A site that mixes exposed hydrophobic side chains with charges of both signs asks a binder to cover the greasy parts without leaving a buried charge unpaired. That was the problem for an antibody Fv facing the strands and loops of a bacterial cupin type-2 domain-containing protein. All structures and changes in binding described here were predicted, and none was measured.

Target: MTDSIYPDLIKNLPDADIPYKGVRGKILQGENHQVIFFDIDPIGEVPAHTHGEQWGIVIEGEMHLIIGGEKKILTKGDRYHIPKGVVHSAVFKTRFFAVDIFEDKDRYKPRKK

Starting Fv: VH: QVQLQESGPGLVKPSETLSLTCTVSGFSLSEGYWHWVRQAPGKGLEWLGVIWGGKSAKYNTPFTSRLTISVDTSKNQFSLKLSSVTAADTAVYYCARLGIGNLGHWGQGTLVTVSS VL: EIVLTQSPDFQSVTPKEKVTITCRASQSIYNDLHWYQQKPDQSPKLLIKHASTLESGIPSRFSGSGSGTDFTLTINSLEAEDAATYYCQQTDGVLSTFGQGTKLEIK

Structure prediction before any mutation:
Amino acid sequence: MTDSIYPDLIKNLPDADIPYKGVRGKILQGENHQVIFFDIDPIGEVPAHTHGEQWGIVIEGEMHLIIGGEKKILTKGDRYHIPKGVVHSAVFKTRFFAVDIFEDKDRYKPRKK
Amino acid sequence: QVQLQESGPGLVKPSETLSLTCTVSGFSLSEGYWHWVRQAPGKGLEWLGVIWGGKSAKYNTPFTSRLTISVDTSKNQFSLKLSSVTAADTAVYYCARLGIGNLGHWGQGTLVTVSS
Amino acid sequence: EIVLTQSPDFQSVTPKEKVTITCRASQSIYNDLHWYQQKPDQSPKLLIKHASTLESGIPSRFSGSGSGTDFTLTINSLEAEDAATYYCQQTDGVLSTFGQGTKLEIK
Repeated sequence: MTDSIYPDLIKNLPDADIPYKGVRGKILQGENHQVIFFDIDPIGEVPAHTHGEQWGIVIEGEMHLIIGGEKKILTKGDRYHIPKGVVHSAVFKTRFFAVDIFEDKDRYKPRKK
Repeated sequence: QVQLQESGPGLVKPSETLSLTCTVSGFSLSEGYWHWVRQAPGKGLEWLGVIWGGKSAKYNTPFTSRLTISVDTSKNQFSLKLSSVTAADTAVYYCARLGIGNLGHWGQGTLVTVSS
Repeated sequence: EIVLTQSPDFQSVTPKEKVTITCRASQSIYNDLHWYQQKPDQSPKLLIKHASTLESGIPSRFSGSGSGTDFTLTINSLEAEDAATYYCQQTDGVLSTFGQGTKLEIK
């Protein structure tokens, strides 16, 4: 494994069971929200889909996000907001790290070991 | 798996409206990007437009005045209407799911001939 | 508006040879360039996505390269079944365009 940029505080969180190839995440579970620390391969793709509200910030790398029909090129420090029900998809041009909060508290389930 | 199937009349008279429907199974139209592409006999592929979110659409520039793409979510169908057709609109019409993360899902195509 | 120009328009080729097809974009499109194969009376079939990623089920003799404006599809050892028309496609958000096509025929 190429070194993650996340410290042990994050690395020791539960793994998310994510159905997209090359997309990994760590779960910080809140009462009414879920926070995911993403680590995504350059071949990673997230197909078009919808869900509850999502907000995120890029920690490292480059993501091409299509949100509501508009392409956004997002890099370190950029923030993105995906309103509930808006169609979105993404492709990752580099190894990519981001932190996202989801309105859906069960957006992803923990992966069993 | 996602499957797309075009349907509609194979013959349309000049100056009339060409109308086609694409029936989608295996995926909800509300969650994808849904495209129309055509190919005149012996010619290349020509992108016509896209619809997403049940109602938002964008069209290739030459077609903005004549083309409407719409959705019937209850039937999981999206449709194309191209007005004021001429012989230049004779083509095989494809519906397709094209976009980041979802490339390569095409209908079988349906030939539409514009002739008197 | 992004224009894709393929080269050549037509090529007569011998089996077992290496074949290259190019696609040039009118402006940088990063690696958002995809390759399709189309045989007579068939829908286009995806070969390569994002310039170089081989689609599942496509033979390894197909490969793609390039980024920015200049892209290449390579068939490393041509087989008779590869006689077809090849198209490049770019994606720009929800928008798309296609190259004019390259027809390969077997000598």

Numbering is sequential along each chain. Antibody residues are marked heavy or light, and all others belong to the target. The template means the best design at the time.

## Variant 1

The edits were heavy Y to V at position 33 and W to H at 52. The tyrosine had packed against A48 and V87 and hydrogen-bonded to S89, while the tryptophan covered G68 and G69. Predicted affinity decreased sharply. No reliable pose emerged, but shrinking both aromatics probably sacrificed packing.

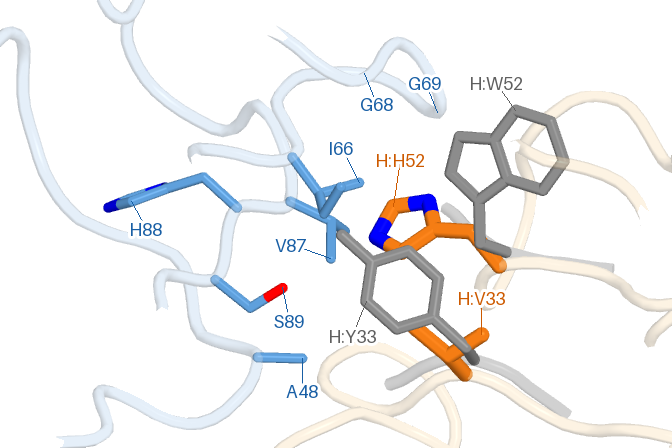
Heavy Y33 to V and W52 to H overlaid on the template pose near A48, G69 and V87, with old side chains gray, new ones orange and target residues blue. Throughout, dashed lines are the polar contacts of just the one model drawn; the discussion ignores those that don't recur across predictions.

## Variant 2

Heavy E to Y at position 31 and G to E at 32 came with light Y to L at 30. Both heavy residues had grazed A48 and V87, and the light tyrosine lay against H64 and I73. The combination was expected to hurt badly, and the pose was too uncertain to show why.

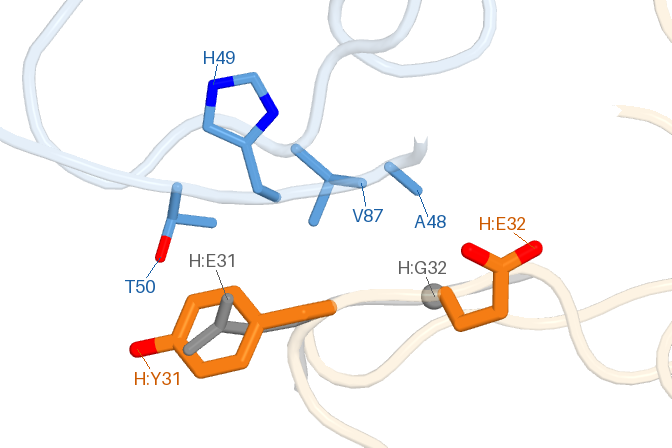
Heavy E31 to Y and G32 to E overlaid on the template pose beside A48, H49, T50 and V87.

## Variant 3

Heavy S to K at position 30 altered a residue just reaching T50 and V87, while heavy Y to V at 33 replaced the partner of A48, V87 and S89. Predicted affinity fell steeply. The lysine stayed peripheral and the valine kept only A48. Light D32 gained a salt bridge to K71, and light N31 lost its packing against K93. Losing the tyrosine's reach and hydroxyl seemed the likeliest cause.

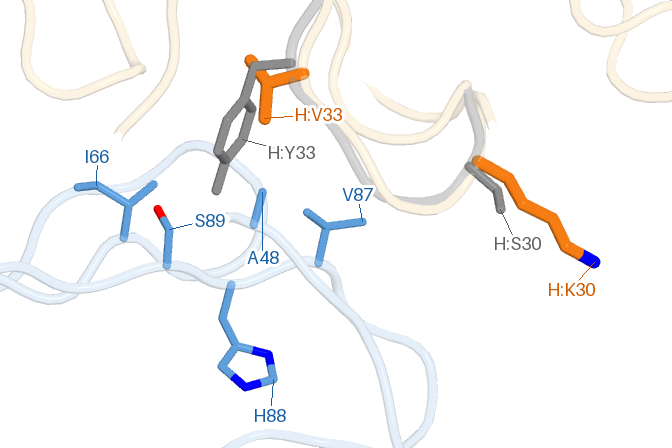
Heavy Y33 to V and S30 to K, with A48, V87 and S89.

## Variant 4

Heavy Y to T at position 33 again changed the residue against A48, V87 and S89, and heavy G to R at 101 changed one brushing E45. A large decrease in predicted affinity followed, without a trustworthy pose. Arginine might in principle pair with E45, but any benefit could have been masked by losing the tyrosine.

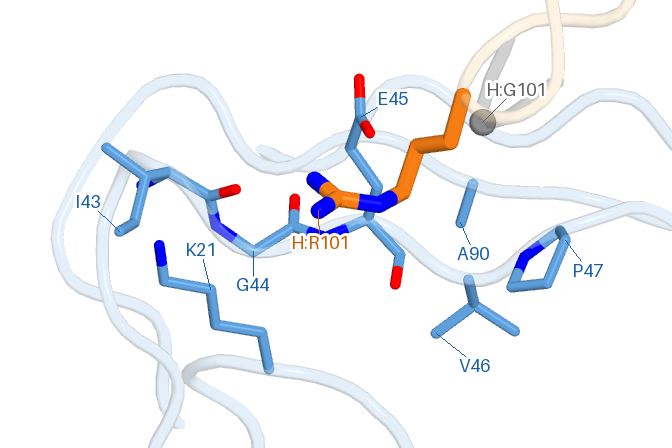
Heavy G101 to R overlaid on the template pose near E45, V46 and P47.

## Variant 5

This variant combined heavy E to S at position 31, which had skimmed A48, H49, T50 and V87, with heavy G to A at 101, beside E45. It was expected to hurt. The serine no longer reached V87, while the alanine packed against E45 and P47 and light D32 bridged to K71. However, heavy I100 lost A90 and light H50 lost V91, suggesting that neighboring hydrophobic packing had been disturbed.

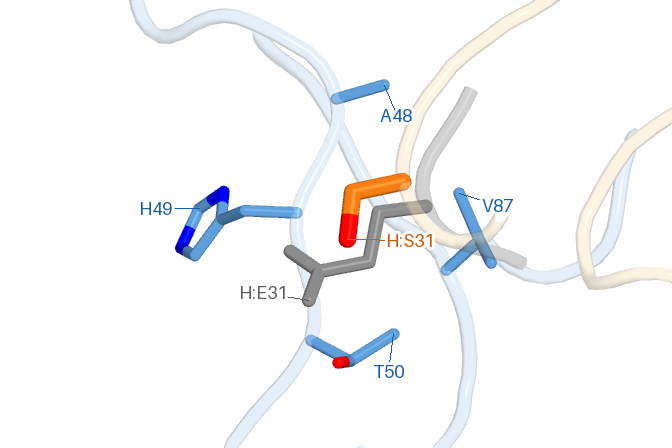
Heavy E31 to S beside A48, H49, T50 and V87.

## Variant 6

Heavy S to R at position 30 and G to D at 32, both in marginal contact with V87, accompanied light D to E at 32, the salt-bridge partner of K93. Predicted affinity decreased greatly. With no dependable pose, crowding at the former glycine was only one possible explanation.

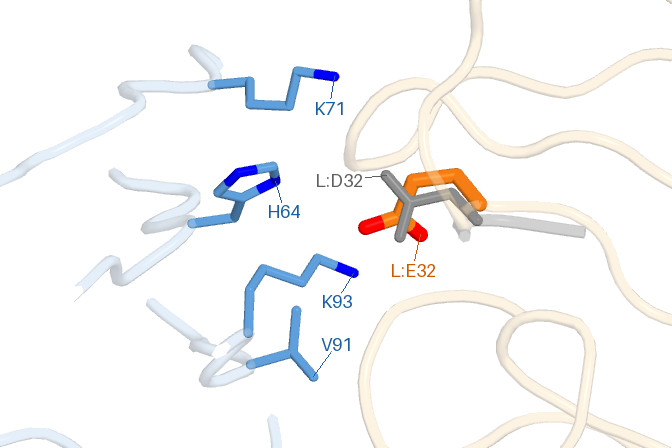
Light D32 to E overlaid on the template pose near K71 and K93.

## Variant 7

Heavy I to M at position 100 and G to N at 101 were joined by light Y to L at 30. The isoleucine had covered I66, A90 and V91, the glycine had grazed E45, and the tyrosine had met H64 and I73. These edits were expected to hurt severely. The pose was unresolved, though altering two packing residues together may have spoiled the fit.

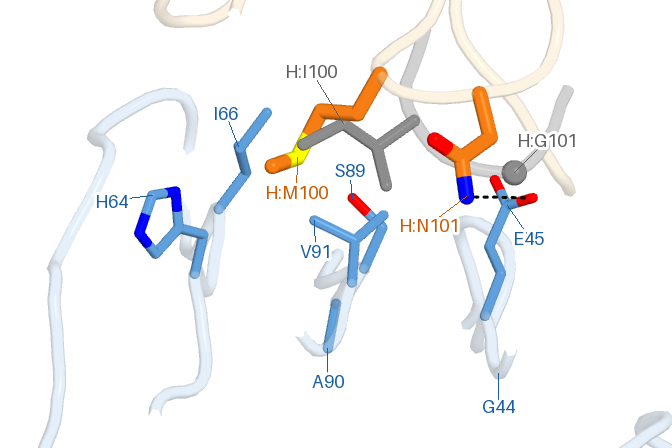
Heavy I100 to M and G101 to N among E45, I66, A90 and V91.

## Variant 8

Heavy I to V at position 100 shortened the side chain on I66, A90 and V91, and light D to R at 92 reversed the charge paired with K71. Predicted affinity dropped a long way. Repulsion from K71 was a plausible contributor, but no reliable pose was available to support it.

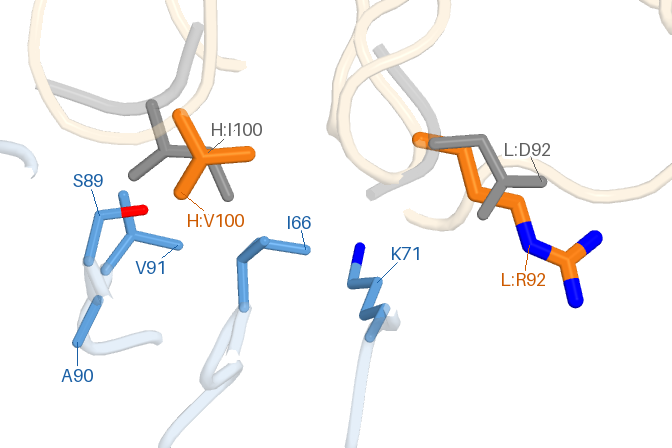
Heavy I100 to V and light D92 to R, with I66, K71, A90 and V91.

## Variant 9

The edits were heavy S to T at position 30, on the fringe of T50 and V87, and heavy G to I at 101, next to E45. Predicted affinity decreased. The threonine only grazed V87, and the new isoleucine packed against E45 while heavy I100 lost A90. As in variant 5, a side chain facing E45 apparently unsettled its neighbor.

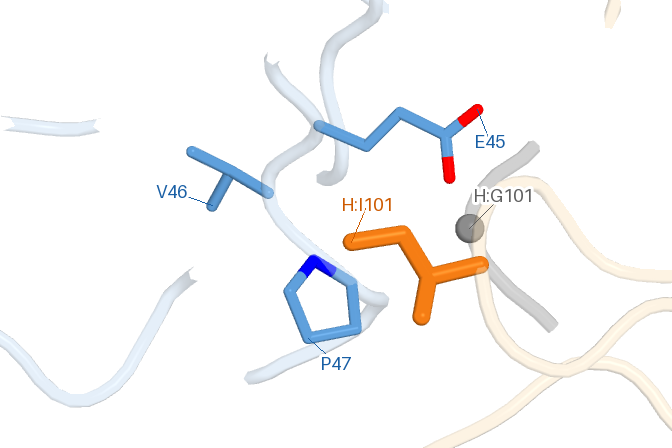
Heavy G101 to I beside E45, V46 and P47.

## Variant 10

Light N to S at position 31 came with light V to S at 94. The asparagine had packed against and hydrogen-bonded to K93, and the valine had rested on G69. The pair was expected to hurt considerably. Light S31 kept the hydrogen bond but lost the packing, while new hydrogen bonds linked light S94 and heavy Y33 to G69, and heavy G101 to E45. These contacts did not explain so large a loss.

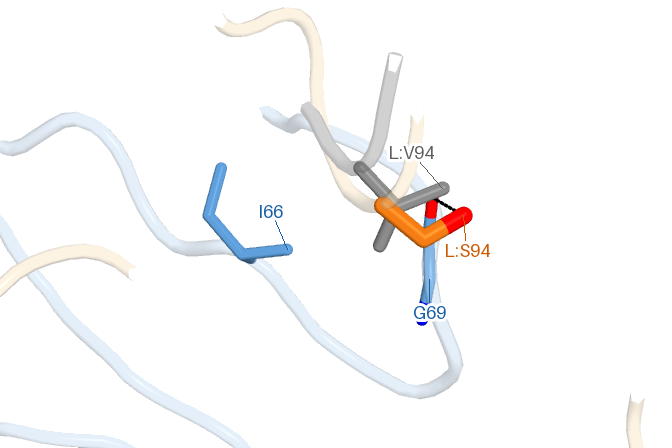
Light V94 to S near I66 and G69.

## Variant 11

The heavy chain received G to Y at position 32, W to E at 52 and I to E at 100. The glycine had skirted A48 and V87, the tryptophan had covered G68 and G69, and the isoleucine had sat on I66, A90 and V91. Predicted affinity decreased sharply, leaving no credible pose. Burying carboxylates against largely nonpolar surfaces would probably have been costly.

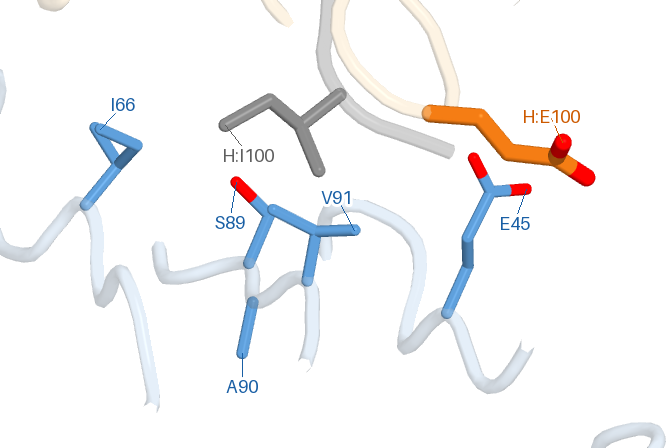
Heavy I100 to E overlaid on the template pose near E45, I66, A90 and V91.

## Variant 12

Heavy L to Q at position 98 and G to F at 101 were combined with light N to D at 31. The leucine had lacked a consistent contact, the glycine had brushed E45, and the asparagine had hydrogen-bonded to K93. Predicted affinity increased, and all three edits entered the template.

Heavy F101 spread across H64, I66, K71 and V91, while heavy Q98 just reached I66. Heavy I100 left the hydrophobic patch for E45 and P47, its backbone hydrogen-bonding to S89, and heavy G99 made a backbone hydrogen bond with A48. Light D31 formed a salt bridge with K93, and light D32 gained one with K71. The loop seemed to have rearranged so that the ring covered the patch, which alanine and isoleucine at heavy 101 had not done. Charge pairing may also have contributed, so no single edit could be credited.

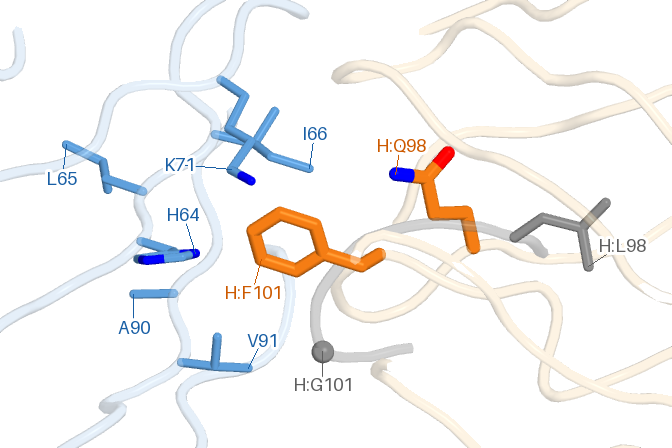
Heavy G101 to F and L98 to Q near H64, I66, K71 and V91, with the old binder laid onto the new pose.

## Variant 13

Heavy A to T at position 57 changed a residue with no steady contact, and heavy I to T at 100 changed the one now against E45 and P47. They were expected to help, and both were carried forward. Heavy T100 kept those contacts and the backbone bond, adding packing against S89. Heavy Y33 also engaged S89 more fully, and heavy F101 reached A90. A smaller, polar side chain probably suited the more polar surroundings, though heavy T57 could have acted indirectly.

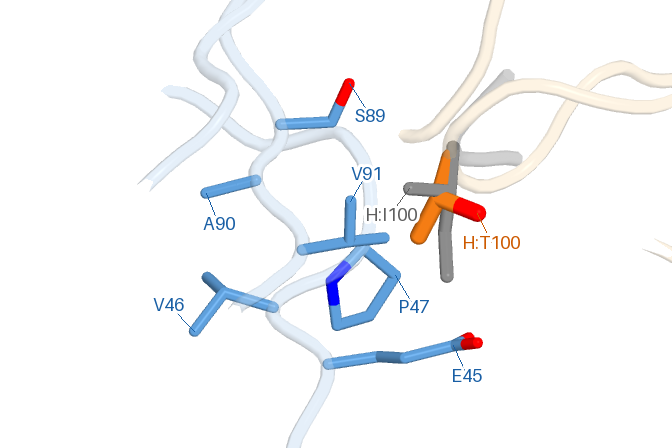
Heavy I100 to T among E45, P47 and S89.

## Variant 14

Heavy S to I at position 30, loosely touching A48, H49, T50 and V87, was paired with light Y to F at 30, which had leaned on I73. Predicted affinity decreased. The phenylalanine held no steady contact, and heavy Y33 traded S89 for contacts with G69 and the V87 backbone. Either loss might have outweighed the new packing of heavy E31 against T50.

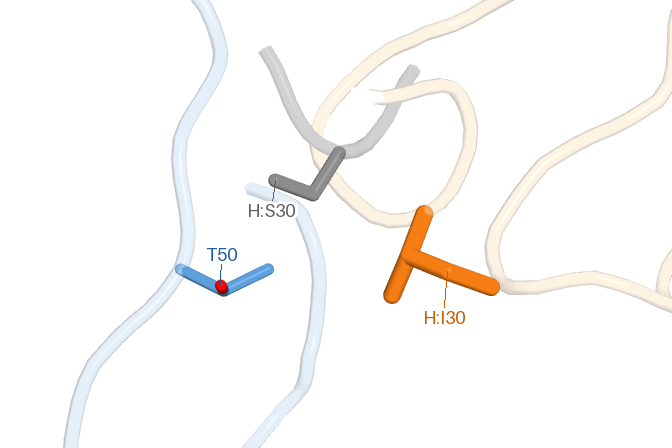
Heavy S30 to I beside T50.

## Variant 15

Heavy T to I at position 100 restored the earlier residue where threonine had met E45, P47 and S89, and light Y to N at 30 replaced the ring on I73. This was expected to hurt. Heavy I100 lacked the S89 packing, heavy F101 lost A90, and light N30 only skimmed K71 and I73. That fitted a preference for threonine, although the missing ring could equally have mattered.

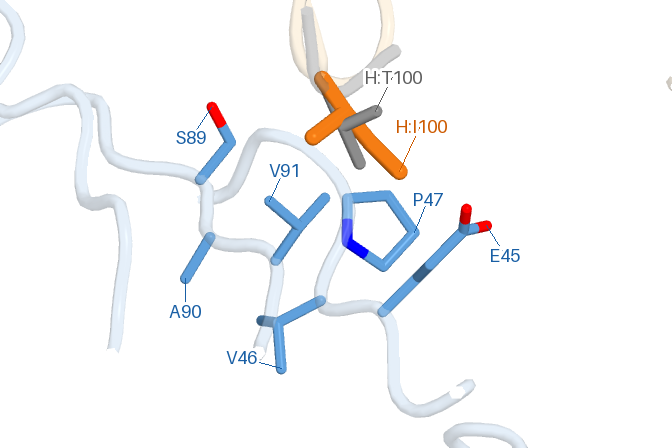
Heavy T100 to I near E45, P47, S89 and A90.

## What the predictions favored

Variant 13 was the best overall, with far higher predicted affinity than the start. It carried heavy T57, Q98, T100 and F101, plus light D31.

Final Fv: VH: QVQLQESGPGLVKPSETLSLTCTVSGFSLSEGYWHWVRQAPGKGLEWLGVIWGGKSTKYNTPFTSRLTISVDTSKNQFSLKLSSVTAADTAVYYCARQGTFNLGHWGQGTLVTVSS VL: EIVLTQSPDFQSVTPKEKVTITCRASQSIYDDLHWYQQKPDQSPKLLIKHASTLESGIPSRFSGSGSGTDFTLTINSLEAEDAATYYCQQTDGVLSTFGQGTKLEIK

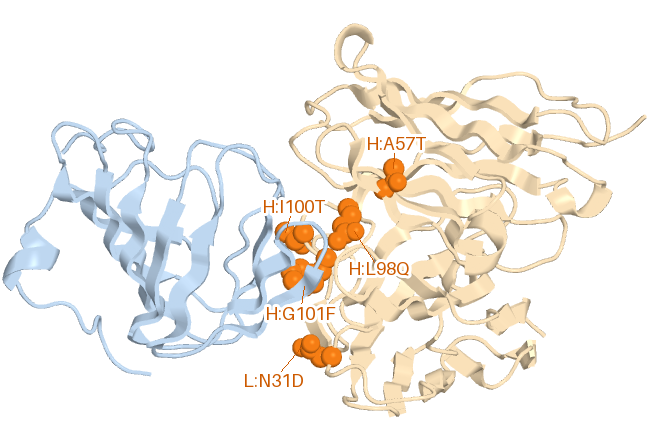
The final complex, with the target pale blue, the binder pale orange and side chains differing from the start as orange spheres.

The predictions favored an aromatic ring at heavy 101 over I66, A90 and V91, beside a small polar residue at heavy 100 and backbone hydrogen bonds to A48 and S89. Around that center, the best design kept heavy Y33 for packing and bonding to S89, heavy W52 over G68 and G69, light Y30 on I73 and light V94 on G69. Acidic residues at light 31 and 32 matched K93 and K71, while light K49 matched E45.

The predictions disfavored variants that replaced those retained aromatics, put carboxylates on nonpolar surfaces, set a positive charge against K71 or enlarged heavy G32. Because edits always came in groups, these preferences applied most firmly to the combinations tried.